Designing a nanobody against a Myxococcales J domain-containing protein

The target is a J domain-containing protein from a Myxococcales bacterium, and the binder is a 119-residue nanobody, numbered sequentially rather than by an antibody scheme.

Target sequence: MSADWRTAVLRVAQRLDQLNYFQLLNLKQDASGTEIRGGFRRLAQHYHPDRLGGMDDPELHQAVSAIYRRITEAYSTLRNPITKAAYIEGLEGGELRLDTGKVRSRSLARKKAEEPGKTEAGKRHYQAALAALEKGDLRAAKSEIRSALLFERDEPGFQALLKRIESG

Starting design: QVKLEESGGGLVQAGRSLRLSCAASEHSYSYNDMGWFRQAPGKERESVAVITLYKDRTSYADSVKGRFTISRDNAKKTLYLQMNSLKPEDTAVYYCAAIHIMMGEVDSWGQGTQVTVSS

All structures and binding effects here are inferred by computation, not observed.

The starting design uses all three CDR loops. In CDR1, Tyr31 rests against the target's Asn26 and Lys28, and Asp33 forms a salt bridge with its Arg15. In CDR2, Tyr54 lies against target Leu19 and Gln23, while Arg57 hydrogen-bonds to target Gln18. In CDR3, His100 hydrogen-bonds to target Asn26, Met102 nestles among the target's Val12, Leu24 and Leu43 with a backbone hydrogen bond to its Tyr47, and Met103 meets its Arg42, Leu43 and His46.

Each candidate carries several replacements in the binder and is compared with the reference, the best design up to that point.

1. Consider Y31R/L53V. Tyr31 touches the target's loop residues Asn26 and Lys28, while Leu53 in CDR2 has no lasting contact. The pair is predicted to improve binding and becomes the reference. Arg31 hydrogen-bonds to the backbone of target Asn26, Val53 grazes target Arg15, and binder Ile101 now leans on that arginine, although Arg57 loses its hydrogen bond. The new bond to the loop may help, but the replacements cannot be credited separately.

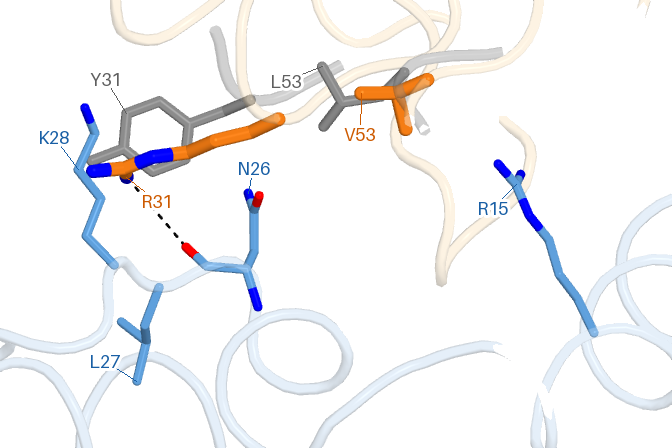
Y31R/L53V with target Arg15, Asn26, Leu27 and Lys28; close-ups show old side chains in gray, new ones in orange and target residues in blue. Throughout, dashed lines are the polar contacts of just the one model drawn; only those that persist from model to model count as bonds in the text.

2. In S30T/R57N/I101L/E105N, Ile101 starts against target Arg15 and Leu19. Ser30, Arg57 and Glu105 only brush the target, at Lys28, Gln18 and Trp5/His46, respectively. Per the model, this candidate probably impairs recognition. Leu101 keeps only the Leu19 contact, Thr30 and Asn105 make no lasting ones, and binder His100 lets go of target Asn26. Looser CDR3 packing is a plausible cause.

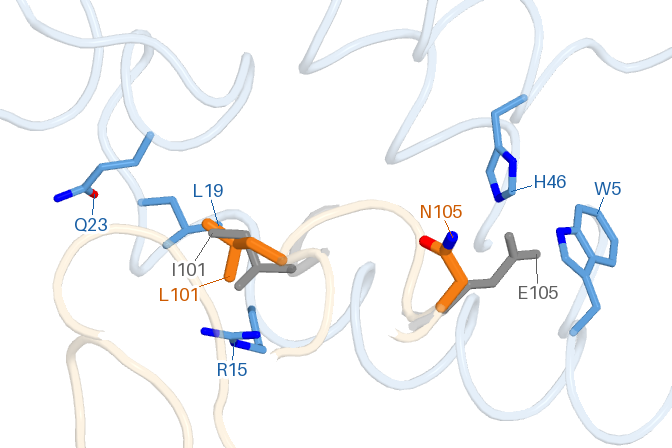
I101L/E105N with target Trp5, Arg15, Leu19, Gln23 and His46.

3. R31T/Y54H removes the arginine bonded to the target's Asn26 backbone and the tyrosine covering its Leu19 and Gln23. In our computational screen, the pair is predicted to weaken binding. Thr31 hydrogen-bonds to target Asn26 and touches Leu27 and Lys28, while His54 turns to target Gln18. However, binder His100 loses its hydrogen bond and Ile101 leaves target Arg15. The new polar contacts apparently fail to repay what is surrendered.

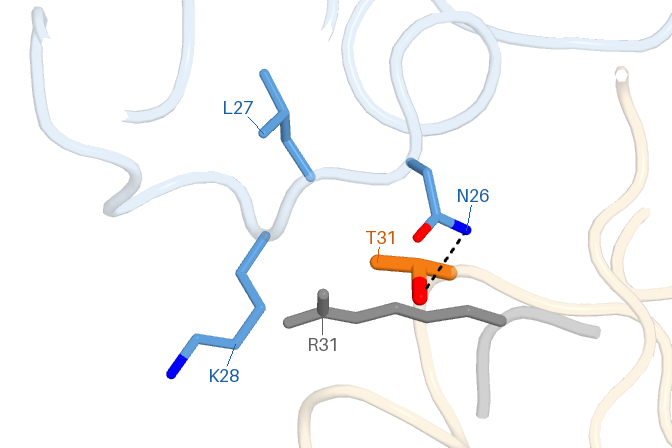
R31T with target Asn26, Leu27 and Lys28.

4. R31I/M103L replaces Arg31, beside target Asn26, and Met103, against the target's helical Arg42, Leu43 and His46. Following these replacements, the binder is expected to hold about as tightly as the reference, which is retained. Ile31 bonds to Asn26 through its own backbone, Leu103 keeps methionine's partners, and binder Asp107 gains a salt bridge with Arg42. Leucine seems an adequate substitute, being similarly sized and nonpolar.

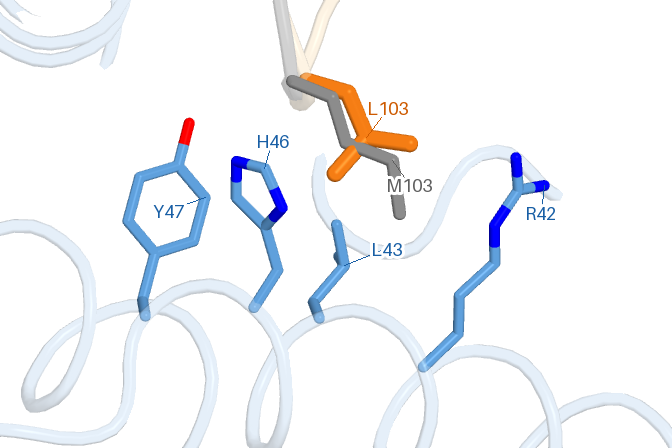
M103L with target Arg42, Leu43, His46 and Tyr47.

5. M102L/G104E alters Met102, which sits among target Val12, Leu16, Leu24 and Leu43, and Gly104, which skims target Ala8 and Val12. The pair probably leaves the modelled binder holding less tightly. Glu104 gains a salt bridge with target Arg11, but Leu102 does not reach Leu16, and binder His100 loses its hydrogen bond. Branched leucine may fit this hydrophobic patch differently from flexible methionine, unsettling nearby residues.

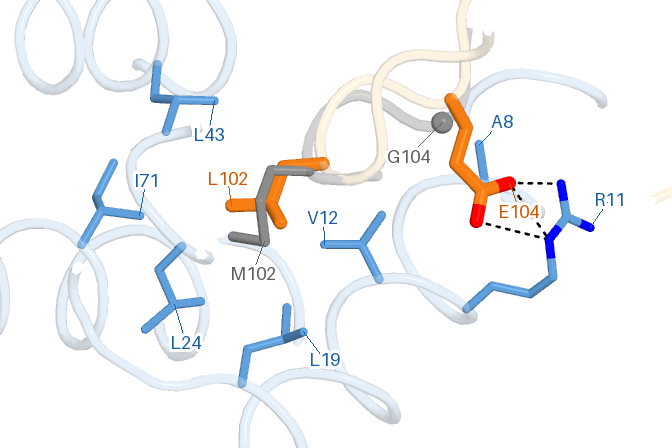
M102L/G104E with target Ala8, Arg11, Val12, Leu19, Leu24, Leu43 and Ile71.

6. Consider H100N/M102L, which changes both the histidine bonded to target Asn26 and the methionine in the hydrophobic patch. It is predicted to worsen binding greatly. No reliable binding arrangement emerges, so contacts cannot explain the result. Altering both CDR3 anchors together may be too disruptive in this reference.

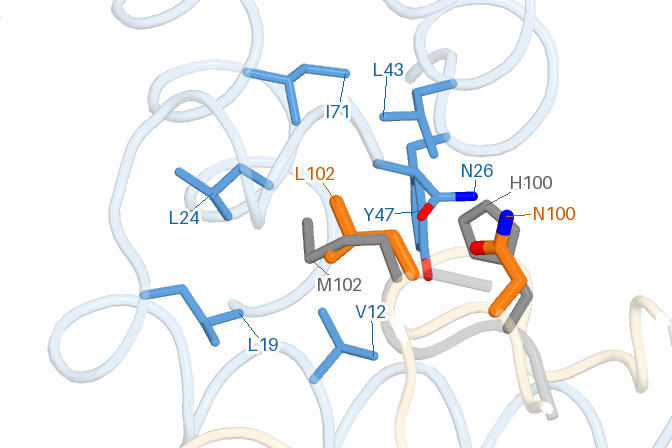
M102L/H100N with target Val12, Leu19, Leu24, Asn26, Leu43, Tyr47 and Ile71.

7. R31I/M102L exchanges Arg31, at target Asn26, along with Met102 in the patch. Per the model, recognition probably suffers. Ile31 makes only a backbone hydrogen bond to Asn26. Leu102 keeps target Leu24, Leu43 and the bond to Tyr47, but misses Val12 and Leu16. Since candidate 4 tolerates R31I, suspicion falls on poorer packing at position 102 in this setting.

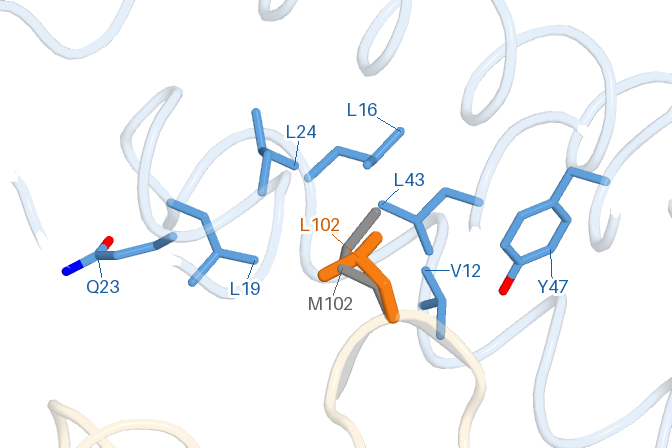
M102L with target Val12, Leu16, Leu19, Gln23, Leu24, Leu43 and Tyr47.

8. R31I/G104E again replaces the arginine at target Asn26, now with the glycine that skims target Ala8 and Val12. Our screen predicts stronger binding, and this becomes the reference. Ile31 lies against target Asn26 and Leu27. Glu104 settles against the helix and pairs with target Arg11 and Arg15, while binder Asp33 loses its bridge to Arg15 and Asp107 gains one to Arg42. An acid plausibly suits this basic surface, though candidate 5 shows that it does not guarantee a gain.

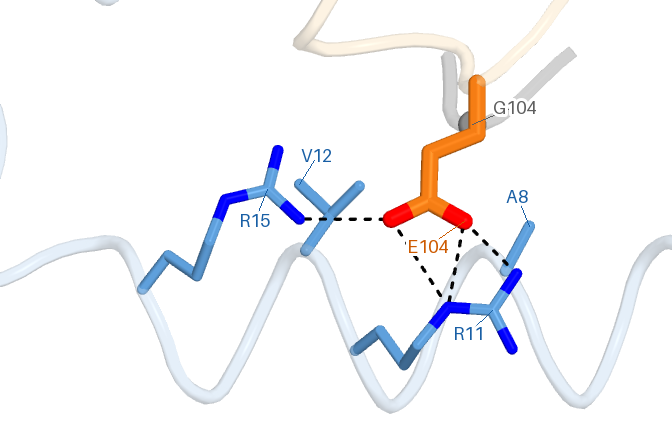
G104E with target Ala8, Arg11, Val12 and Arg15.

9. S30G/N32L changes CDR1 residues that only graze the target, Ser30 at Lys28 and Asn32 at Asn26. With these replacements, the binder is expected to hold much less tightly. Gly30 makes no lasting contact and Leu32 remains marginal. Elsewhere, binder Glu26 loses a salt bridge to target Lys28, and Ile31 and Tyr54 lose packing. The original residues may support the loop's shape, which would explain effects beyond their own contacts.

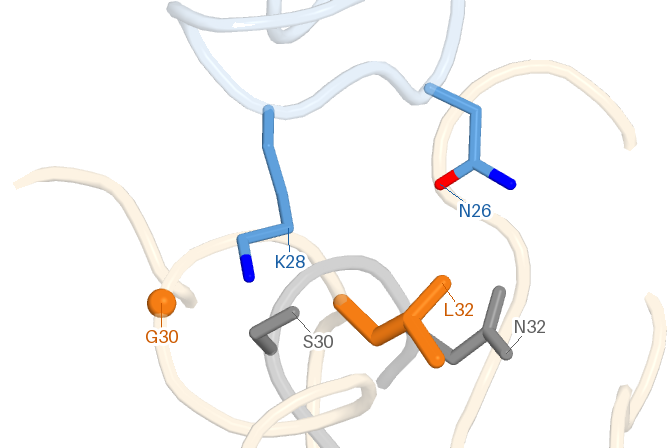
S30G/N32L with target Asn26 and Lys28.

10. Y54F/M103W removes the hydroxyl from Tyr54, beside target Leu19 and Gln23, and enlarges Met103, beside target Arg42, Leu43 and His46. The computed binding is probably far weaker, and the model finds no dependable placement. Tryptophan may be too bulky against this helix, although the missing hydroxyl could also matter.

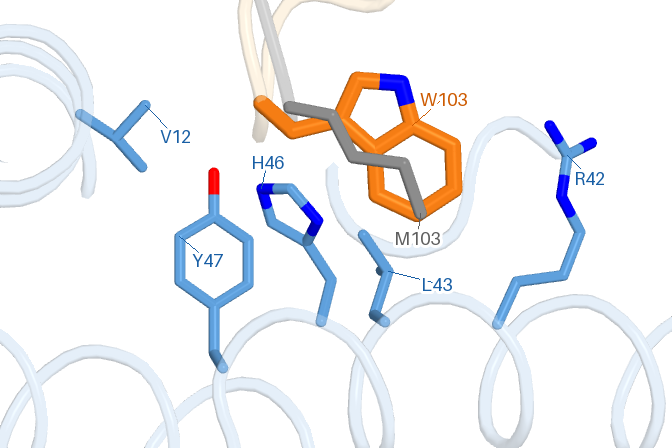
M103W with target Val12, Arg42, Leu43, His46 and Tyr47.

11. Consider I101P/M102V/M103F/E105V. Ile101 touches target Leu19 and bonds through its backbone to Arg15, both methionines engage target Leu43 and its surroundings, and Glu105 brushes target His46. The set is predicted to worsen binding severely, with no credible complex to inspect. Proline restricts the backbone, valine shortens the reach and phenylalanine adds bulk; any could spoil the fit of CDR3.

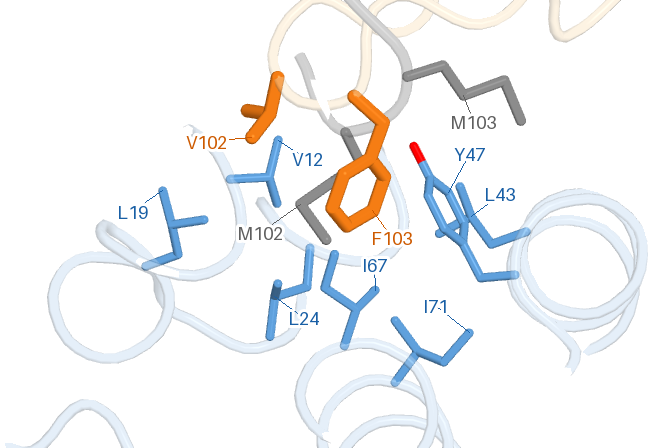
M103F/M102V with target Val12, Leu19, Leu24, Leu43, Tyr47, Ile67 and Ile71.

12. Y29L/H100N replaces Tyr29, which has no lasting contact, and His100, which hydrogen-bonds to target Asn26 and touches Leu43. Per the model, the pair probably enhances recognition, and it becomes the reference. Leu29 also stays clear, and Asn100 simply rests against Asn26. Binder His27, Ser30 and Ile31 gain contacts with target Lys28, Gln23 and Phe22, respectively, while Glu26 and Tyr54 lose some. The benefit may come indirectly from a reseated CDR1. Evidently H100N, also present in candidate 6, can be accommodated.

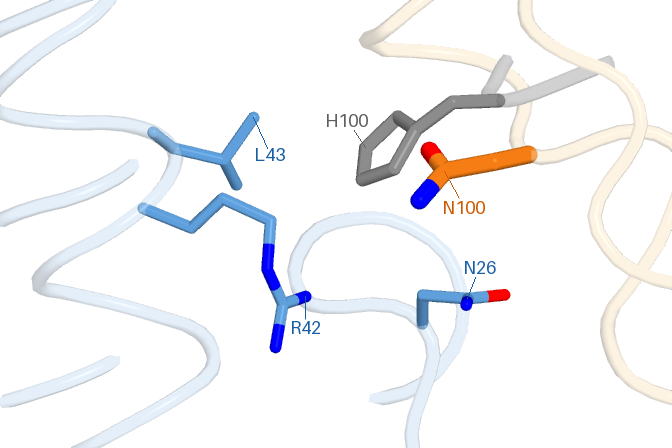
H100N with target Asn26, Arg42 and Leu43.

13. R57S/M102L shortens Arg57, which grazes target Gln18, and replaces Met102, now touching target Val12, Leu16, Leu19, Leu24 and Leu43. Our screen predicts essentially unchanged binding, so the reference stands. Ser57 makes no lasting contact. Leu102 gives up Leu16 and Leu19 but keeps the rest, and binder Thr52 gains contact with target Arg15. The cost of leucine seems to depend on the surrounding sequence.

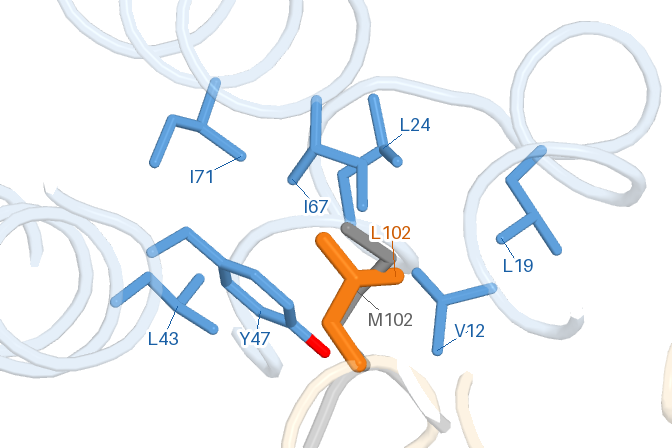
M102L with target Val12, Leu19, Leu24, Leu43, Tyr47, Ile67 and Ile71.

14. I31L/D33G changes Ile31, fitted against target Phe22, Gln23, Asn26 and Leu27, and Asp33, which in this reference again bridges to target Arg15. The resulting binder is expected to hold far less tightly. Leu31 only skims Asn26, Gly33 loses the salt bridge, and the nanobody shifts, breaking the contacts of its His27 and Ser30. Both the lost charge and the altered branching could contribute.

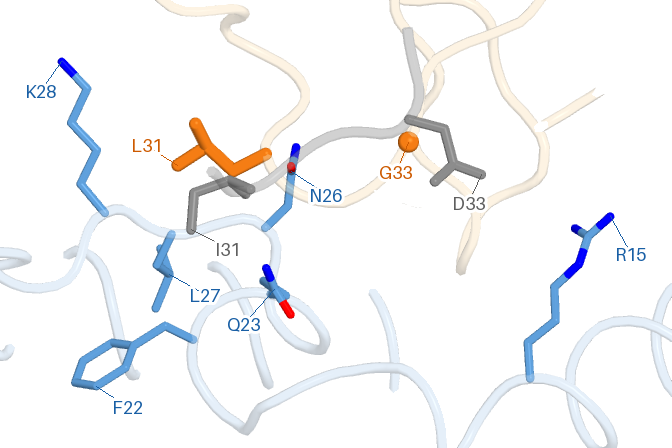
I31L/D33G with target Arg15, Phe22, Gln23, Asn26, Leu27 and Lys28.

15. S28A/Y54D/M102L/M103L replaces the noncontacting Ser28, Tyr54 beside target Gln18, and both methionines around target Leu43. The set probably leaves the modelled binder holding more tightly, and it becomes the reference. Asp54 forms a salt bridge with target Arg15 and touches Gln18 and Leu19. Ala28 stays clear, while the leucines keep the central hydrophobic contacts but shed peripheral ones. Added charge complementarity is an attractive explanation, though no candidate isolates it.

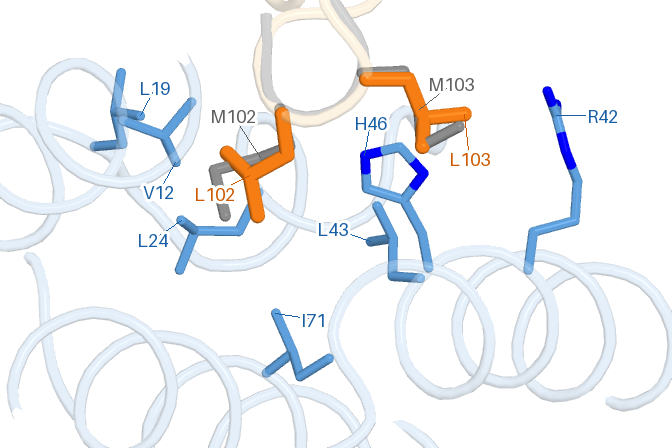
M102L/M103L with target Val12, Leu19, Leu24, Arg42, Leu43, His46 and Ile71.

16. Consider S30M/L103D. Ser30 bonds through its backbone to target Gln23, and Leu103 lies against target Leu43 and His46. The pair is predicted to worsen binding sharply, and no trustworthy arrangement emerges. Pressing a charge against Leu43 is likely costly, even with target Arg42 nearby, but methionine might also disturb CDR1.

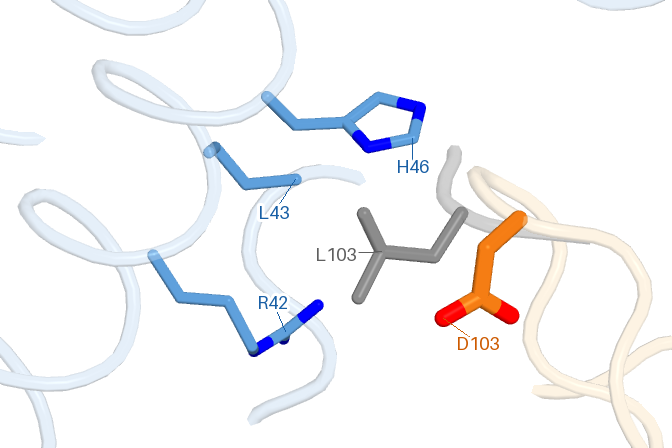
L103D with target Arg42, Leu43 and His46.

17. I31N/D54S/K55G/N100S alters Ile31 on the target's Gln23, Asn26 and Leu27, Asp54 at its Arg15, the noncontacting Lys55, and Asn100 at its Asn26. Per the model, recognition is probably badly impaired. Asn31 hydrogen-bonds to the backbone of target Leu27, but the other new residues make no lasting contact. That bond seems poor compensation for the lost packing and salt bridge.

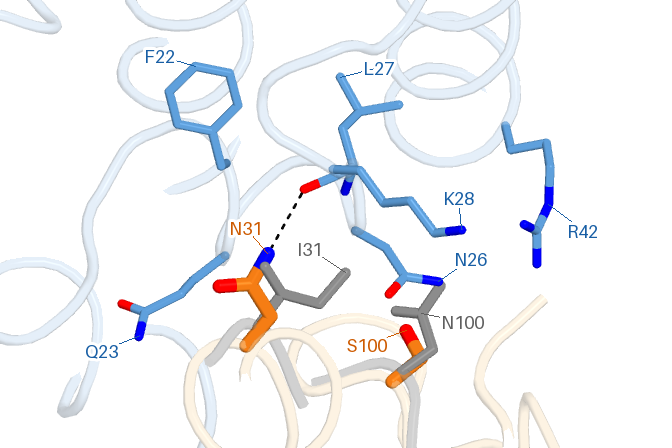
I31N/N100S with target Phe22, Gln23, Asn26, Leu27, Lys28 and Arg42.

The best design is candidate 15, which inherits the gains of candidates 1, 8 and 12. It differs from the start by S28A/Y29L/Y31I/L53V/Y54D/H100N/M102L/M103L/G104E and is predicted to bind much more strongly, with a confidently modelled interface.

Final design: QVKLEESGGGLVQAGRSLRLSCAASEHALSINDMGWFRQAPGKERESVAVITVDKDRTSYADSVKGRFTISRDNAKKTLYLQMNSLKPEDTAVYYCAAINILLEEVDSWGQGTQVTVSS

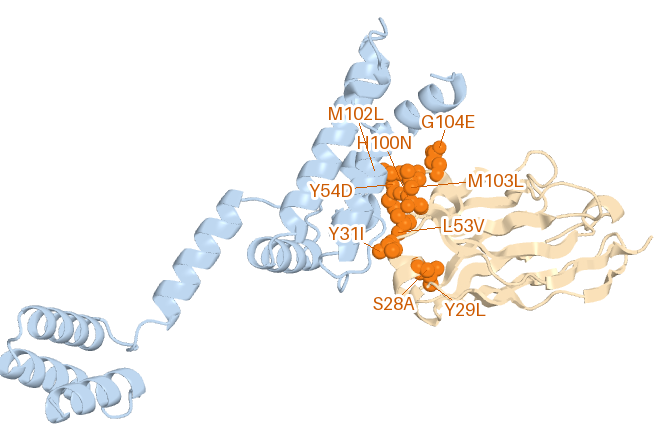
The whole final complex, with the target in pale blue, the binder in pale orange and side chains that differ from the start as orange spheres.

The predictions favor a nonpolar center flanked by acids. Binder position 102 needs methionine or, depending on context, leucine against target Val12, Leu24 and Leu43, with its backbone bonded to Tyr47. Position 103 suits the same side chains against target Leu43 and His46, and Ile101 covers target Leu19. Around this center, binder Asp33 and Asp54 pair with target Arg15, Glu104 with Arg11, and Glu105 with Arg42.

Along the target's stretch from Gln23 to Lys28, the predictions favor isoleucine at binder position 31, with Ser30 and Asn32 supplying hydrogen bonds and Asn100 resting against target Asn26.

They disfavor aromatic or charged residues at binder position 103, wholesale changes to CDR3, replacement of Ser30 and Asn32, and loss of the acids facing target Arg15. Each warning rests on combined replacements, so it applies most firmly to the combinations tried.